User: What is the starting design, and how does it sit on its target?
Target: MNSKEKHIIALIKSKIQGKNPEADIILFGSHARGNANNDSDWDILILLKSSDVSRKLEQEYRHELFDVELETGEPISTFVFSKTDWETNHSVTPLYYNISREGIRI
Starting nanobody: EVQLVESGGGLVQTGGSLRLSCTASGSSFPINLDGWYRQVPGTQYELVAGITVFGSTKYEDSVKGRFTISRDNAKNTLYLQMNSLKPEDTGMYYCAGRAVFVPGLSWGQGTQVTVSS

Co-folded model of the target and the binder:
């Protein structure tokens, strides 16, 4: 257990839930699997209840997590979709399968 | 570090119902409970009902329409409502989950379900 990792999760939750308390925040990738190294990105999926996730809205969430990246020095890869679109139109993609098997809601 | 505790098993007559619960405790780190498994005597574990991190559910064919999986993320609790139970449903039922930063699945100790004819 790593205090830096605990701090990063808390910051991510705070930034996203402060913007949208109903957002689902899912950690995936090597950090979720338990095999991250020092160069690994924090892979974050954000699912929104809104039926419309515009490029502008996506960038707003990406900017929230960029602030976390600046504060912590940890690279964050951010993915943003509407929950409905994710389940309806993305369920056949490799990304969907990977996250469904390894993702952890934070 | 993380403990999964099943409850709600027991002896029930054919046609009866049971509600299994599984609660994750012992860690401040996130854990996602993702399924109920059972051990078929003399063989390996099989998935009975699963629920993804997205909330999508999946059921073994023999339990569809009779069993319902649900998850309360606020309470770190996974449920299995079992209706119209048959003697074939008899077995040890386990919940499983994944904890952040921990490789692989975490398992509970199981709860016995026995369906008498």
């Amino acid at each position: 257990m790593n205090s830096k990792e605990k701090h990063i999760i808390a910051l991510i939750k705070s930034k996203i839930q402060g913007k949208n308390p109903e957002a689902d925040i899912i950690l995936f990738g090597s950090h979720a699997r338990g095999n991250a190294n020092n160069d690994s990105d924090w892979d974050i999926l954000i699912l929104l209840k809104s039926s419309d996730v515009s490029r502008k809205l996506e960038q707003e969430y990406r900017h929230e997590l960029f602030d976390v990246e600046l504060e912590t020095g940890e690279p964050i890869s951010t993915f943003v979709f509407s929950k409905t679109d994710w389940e309806t139109n993305h369920s056949v993609t490799p990304l969907y399968y990977n996250i469904s098997r390894e993702g952890i809601r934070i | 570090e993380v403990q999964l505790v099943e409850s709600g098993g027991g002896l029930v007559q054919t046609g009866g119902s049971l509600r299994l619960s599984c609660t994750a405790s012992g860690s401040s780190f996130p854990i996602n409970l993702d399924g109920w498994y059972r051990q078929v005597p003399g063989t390996q574990y099989e998935l009975v009902a699963g629920i993804t991190v997205f909330g999508s559910t999946k059921y073994e064919d023999s339990v569809k329409g009779r069993f319902t999986i649900s998850r309360d993320n606020a309470k770190n609790t996974l449920y299995l409502q079992m209706n119209s139970l048959k003697p074939e449903d008899t077995g040890m039922y386990y919940c499983a989950g994944r904890a952040v930063f921990v490789p692989g699945l975490s398992w509970g100790q199981g709860t016995q379900v026995t369906v008498s004819s």

Model: The target is a polymerase nucleotidyl transferase domain-containing protein from the Bacteroidota/Chlorobiota group. Nothing here is measured in a lab: the structures and the effect of each mutation are computed predictions. Numbering is sequential along each chain, not an antibody scheme.

The nanobody's CDR1 touches the target's Met1 and its C-terminal residues, Ile104 to Ile106. CDR2 rests on a largely hydrophobic patch around Ile26 and Trp86, while CDR3 reaches from Glu102 across to Glu5, His31 and Gly34.

User: What does the first trial, Phe54Met in the binder's CDR2, do?

Model: It ranks lower than the starting design. Phe54 lies against the target's Ile26, Leu45, Leu47, Trp86, Tyr96, Ile99 and Ser100, whereas the methionine variant cannot be placed reliably. A flexible chain probably fills this pocket less well than a broad ring.

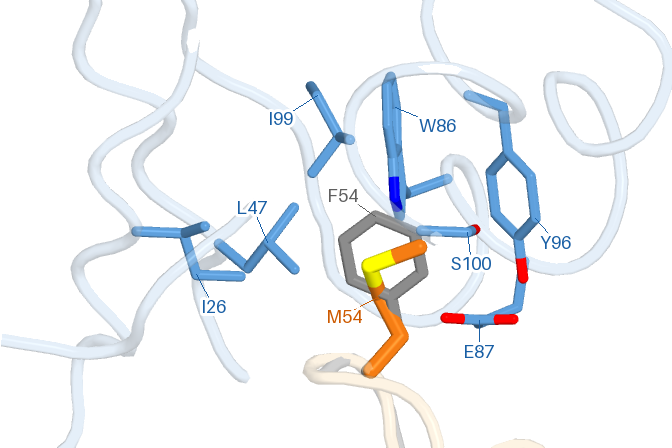
Phe54Met near the target's Ile26, Trp86 and Tyr96, with the old side chain gray, the new one orange and target residues blue. These views use one predicted model apiece and draw its polar contacts as dashes; a bond that most other predictions lack is treated as absent in the text.

User: What about Val102Leu in CDR3?

Model: The ranking is about the same. Either side chain only grazes the target's Ala32, Arg33 and Gly34. The binder's Pro30 gains contact with Ile9, while its Pro103 loses Gly34.

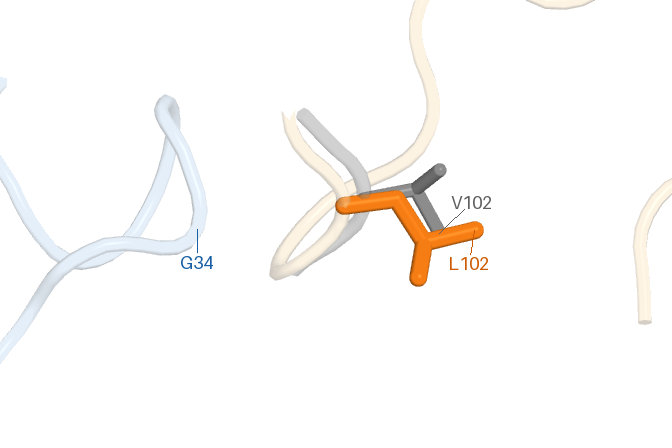
Val102Leu beside the target's Gly34.

User: And Val53Trp in CDR2?

Model: It is predicted to weaken binding greatly. Val53 nestles among the target's Ile26, Gly103, Ile104 and Arg105, with its backbone hydrogen-bonded to Arg105. Tryptophan yields no dependable pose, probably because it is too bulky for that space.

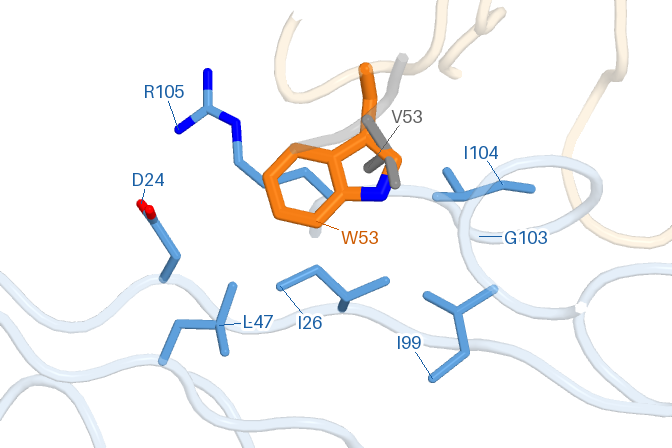
Val53Trp among the target's Ile26, Gly103, Ile104 and Arg105.

User: How does Phe54Tyr fare?

Model: It comes out level in the prediction, so the starting design remains the current lead. Tyrosine keeps the pocket contacts except Leu45, and hydrogen-bonds to the target's Lys83, Trp86, Tyr96 and Ser100. Those bonds may just offset the cost of burying a hydroxyl.

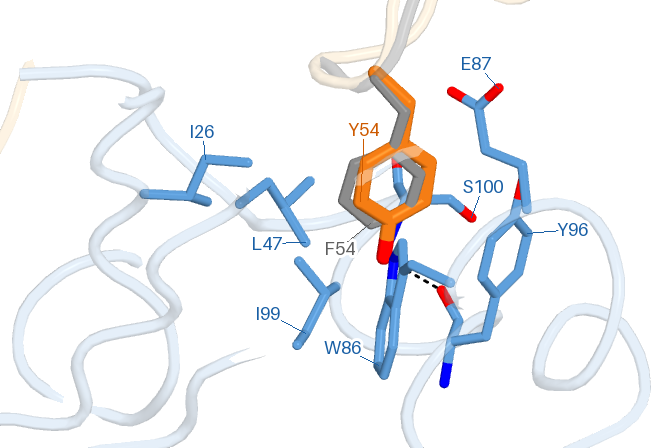
Phe54Tyr with the target's Trp86, Tyr96 and Ser100.

User: What happens with Phe101Ser in CDR3?

Model: It ranks far higher and becomes the current lead. Phenylalanine lay against the target's Glu5, Ile9, His31 and Trp42; serine instead hydrogen-bonds to Glu5 and pairs backbone to backbone with His31. The binder's neighboring Val100 also gains Met1 and Leu27, suggesting that the ring kept the loop from settling in.

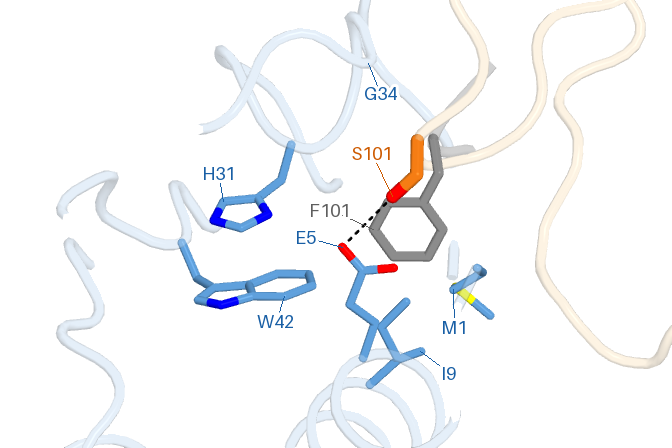
Phe101Ser near the target's Glu5, Ile9, His31 and Trp42.

User: Does Ile31Leu in CDR1 change anything?

Model: Predicted binding is essentially unchanged. Both isomers merely brush the target's Ile104, although the binder's Phe29 loses contact with Met1.

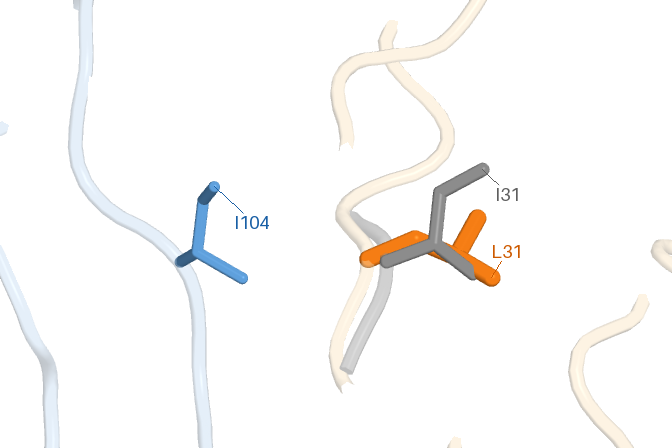
Ile31Leu beside the target's Ile104.

User: And Ser27Asn, in the same loop?

Model: It ranks alongside the current lead and is not kept. Neither polar side chain makes a lasting contact with the target.

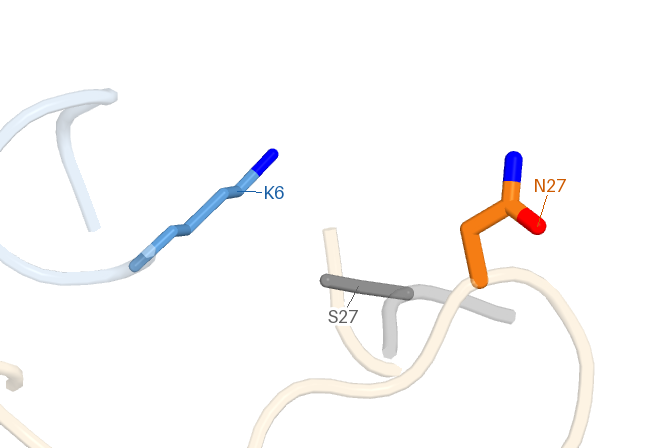
Ser27Asn with the target's Lys6.

User: What does Phe29Asp in CDR1 do?

Model: This mutation is expected to enhance affinity, and it is carried forward. Phenylalanine only leaned on the target's Met1. Aspartate retains that contact, hydrogen-bonds to Met1's backbone and forms a salt bridge with Lys6, so a negative charge appears to suit this edge of the site.

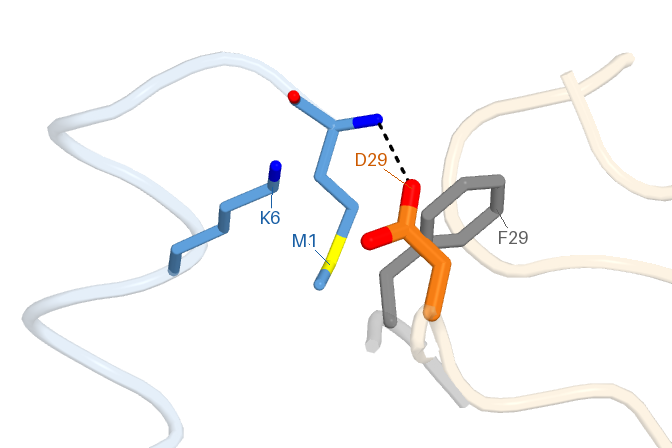
Phe29Asp with the target's Met1 and Lys6.

User: How about Gly104Leu in the binder's CDR3?

Model: It is predicted to destabilize the complex severely. Glycine skims the target's Arg33, and leucine finds no stable contact. Despite some CDR2 gains, the binder's Ser101 loses its bonds to Glu5 and His31, and Pro103 leaves Gly34. The loop may need a backbone shape that glycine adopts more easily.

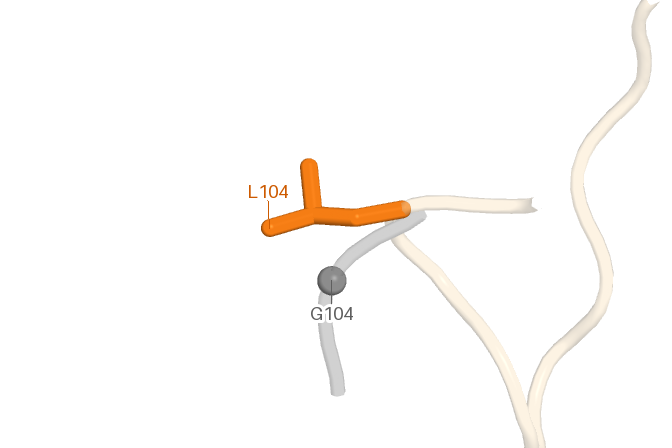
Gly104Leu, with no target residue close enough to be drawn.

User: What is the result of Phe54His?

Model: It comes out far behind in the prediction. Phenylalanine's packing around the target's Ile26, Trp86 and Tyr96 gives way to an uncertain pose. Histidine is aromatic but smaller and more polar; together with methionine and tyrosine, it suggests the pocket prefers a large, mostly nonpolar ring.

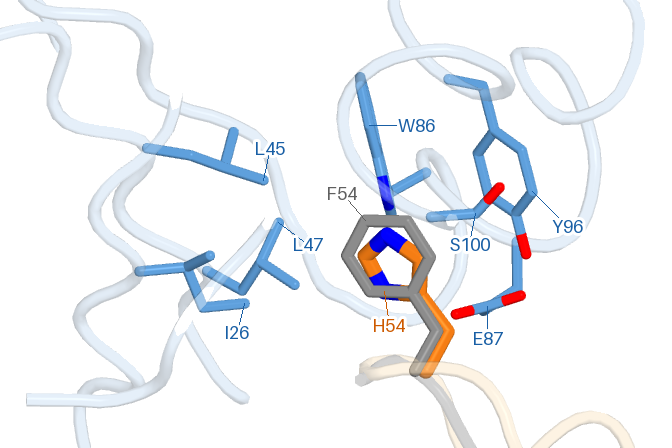
Phe54His laid onto the earlier design's pose, near the target's Ile26, Trp86 and Tyr96.

User: And Pro30Trp in CDR1?

Model: A large reduction in affinity is expected. Tryptophan keeps proline's contacts with the target's Met1 and Ile106 and adds Ile9 and Lys13, but the binder's Asp29 loses its packing and hydrogen bond with Met1. Extra bulk, or the loss of proline's rigidity, may shift the loop.

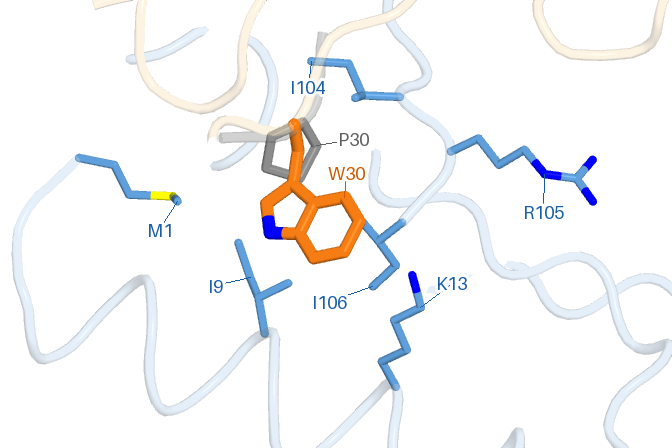
Pro30Trp among the target's Met1, Ile9, Lys13 and Ile106.

User: What does Ala99Lys in CDR3 do?

Model: It ranks higher and takes over as the current lead. Both residues hardly reach the target's Ala32 and Ile104, and the only new contact is between the binder's Val53 and the target's Ile99. The contacts offer no clear explanation.

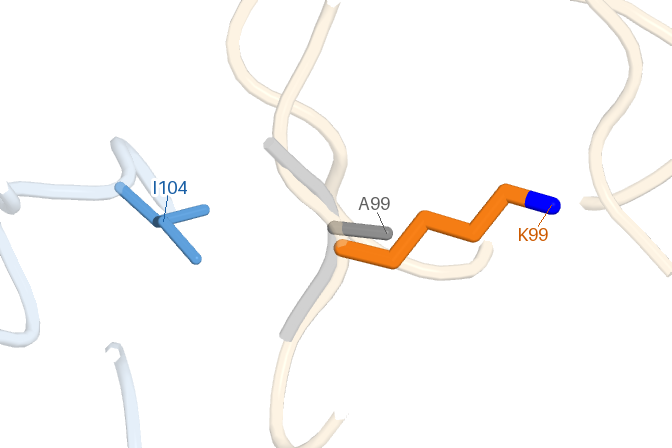
Ala99Lys beside the target's Ile104.

User: And next door, Val100Ile?

Model: The prediction puts it about even. Isoleucine touches the same target residues as valine, Met1, Ile9, Leu27 and Ile104, so this hydrophobic patch seems to accept an extra carbon without rewarding it.

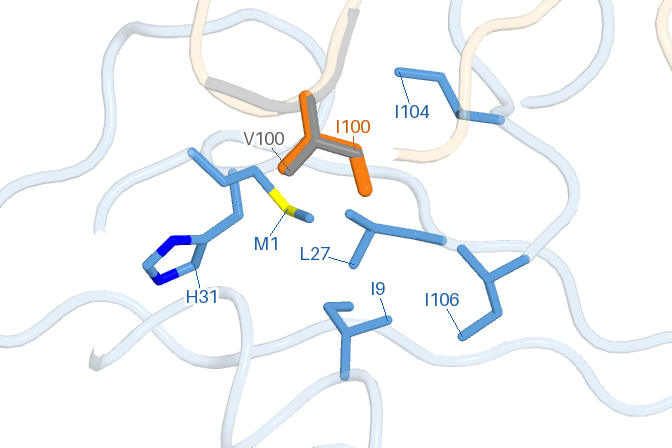
Val100Ile among the target's Met1, Ile9, Leu27 and Ile104.

User: How does Asn32Gln in CDR1 turn out?

Model: It is predicted to strengthen binding and joins the current lead. Asparagine still touches the target's Ile104, but by this stage lacks its original hydrogen bond to the Arg105 backbone. Glutamine makes both contacts, plausibly through its longer reach, though the binder's Val53 loses Ile99.

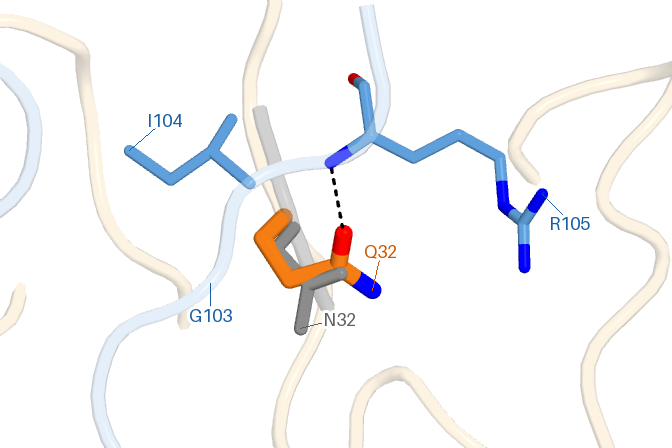
Asn32Gln beside the target's Ile104 and Arg105.

User: What about Ser101Gly?

Model: Its rank is much the same, so serine stays. Glycine gives up the hydrogen bond to the target's Glu5, but its backbone pairs with both His31 and Ala32. The earlier gain here therefore probably owes more to small size and backbone pairing than to serine's hydroxyl.

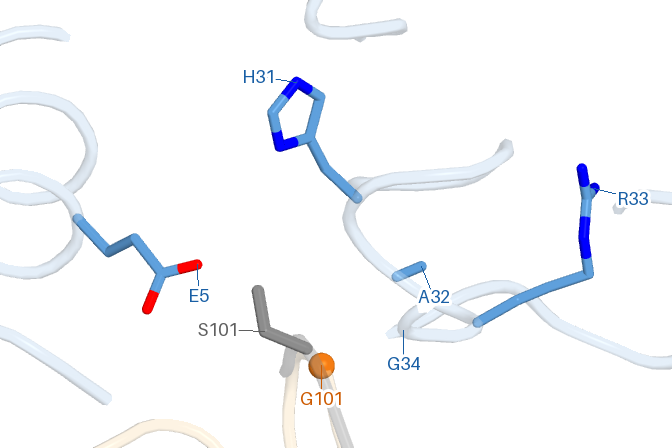
Ser101Gly near the target's Glu5, His31 and Ala32.

User: What happens with Val100Asp?

Model: It ranks far lower. Valine sits among the target's Met1, Ile9, Leu27 and Ile104, while the aspartate variant has no trustworthy placement. Burying a charge among these nonpolar side chains is likely costly.

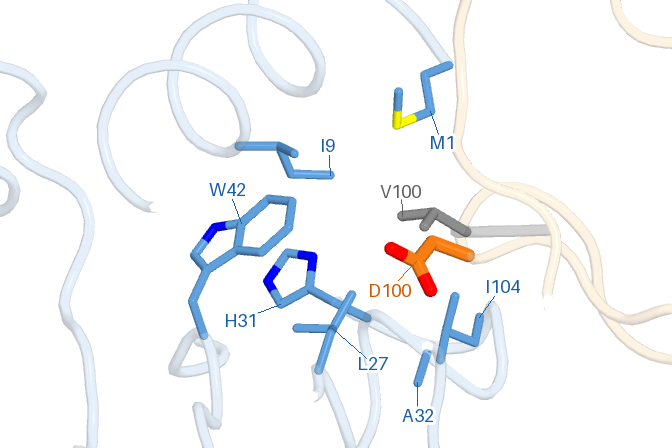
Val100Asp laid onto the earlier design's pose, among the target's Met1, Ile9, Leu27 and Ile104.

User: And Val102Tyr?

Model: No appreciable change in affinity is expected. Like valine, tyrosine only brushes the target's Arg33 and Gly34. As with leucine, the added bulk probably points away from the interface.

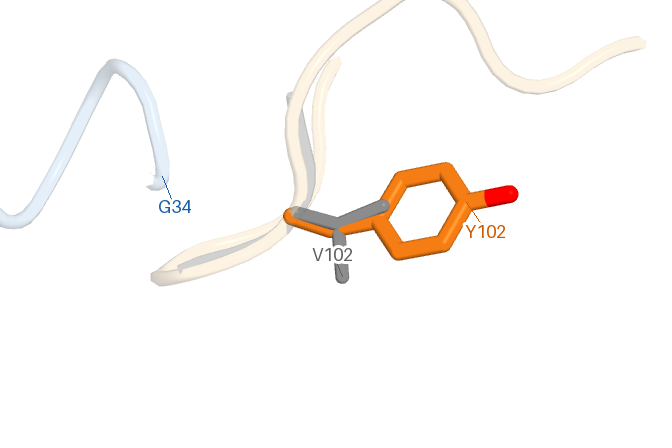
Val102Tyr beside the target's Gly34.

User: What does Arg98Thr in CDR3 do?

Model: It is predicted to weaken binding sharply. Arginine lies along the target's Glu102 and hydrogen-bonds to the backbones of Glu102 and Gly103; threonine just touches Ile104. The binder's Ser101 gains backbone contacts, but Pro103 loses Gly34. Threonine is probably too short to replace arginine's bonds.

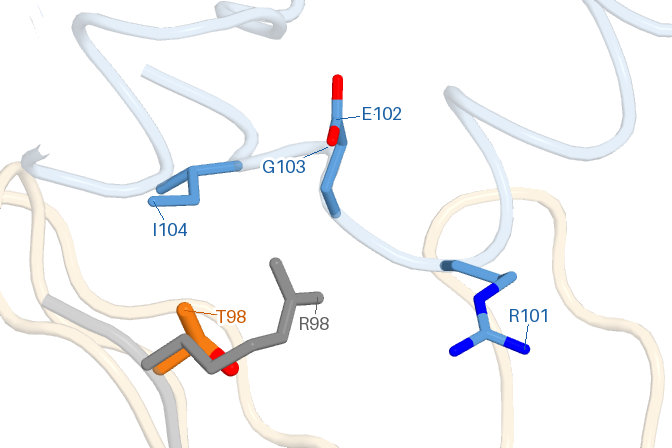
Arg98Thr near the target's Glu102, Gly103 and Ile104.

User: Which design is best overall?

Model: The one carrying Phe29Asp, Asn32Gln, Ala99Lys and Phe101Ser. It ranks far higher than the start, and its interface is predicted with confidence.
Final nanobody: EVQLVESGGGLVQTGGSLRLSCTASGSSDPIQLDGWYRQVPGTQYELVAGITVFGSTKYEDSVKGRFTISRDNAKNTLYLQMNSLKPEDTGMYYCAGRKVSVPGLSWGQGTQVTVSS

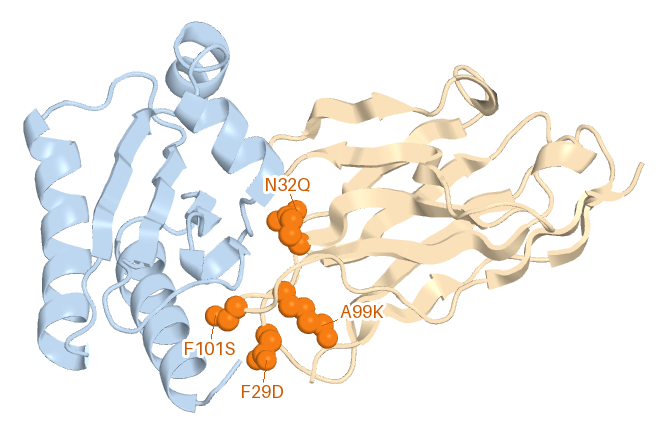
The final complex, with the target pale blue, the binder pale orange and side chains that differ from the start as orange spheres.

User: So what does this target want from a binder?

Model: The predictions favor two hydrophobic anchors: phenylalanine or tyrosine at binder position 54, in the target's Ile26, Trp86 and Tyr96 pocket, and valine or isoleucine at 100, against Met1, Ile9, Leu27 and Ile104. Around them, they favor Asp29 facing the target's Lys6, Gln32 and Arg98 bonding to its C-terminal backbone, and a small residue at 101 pairing with His31. Lys99 is favored for unclear reasons, while binder positions 27, 31 and 102 tolerate the changes tried.

They disfavor tryptophan in place of the compact Pro30 or Val53, phenylalanine at 101, leucine at 104, methionine or histidine at 54, a short side chain at 98 and a negative charge at 100.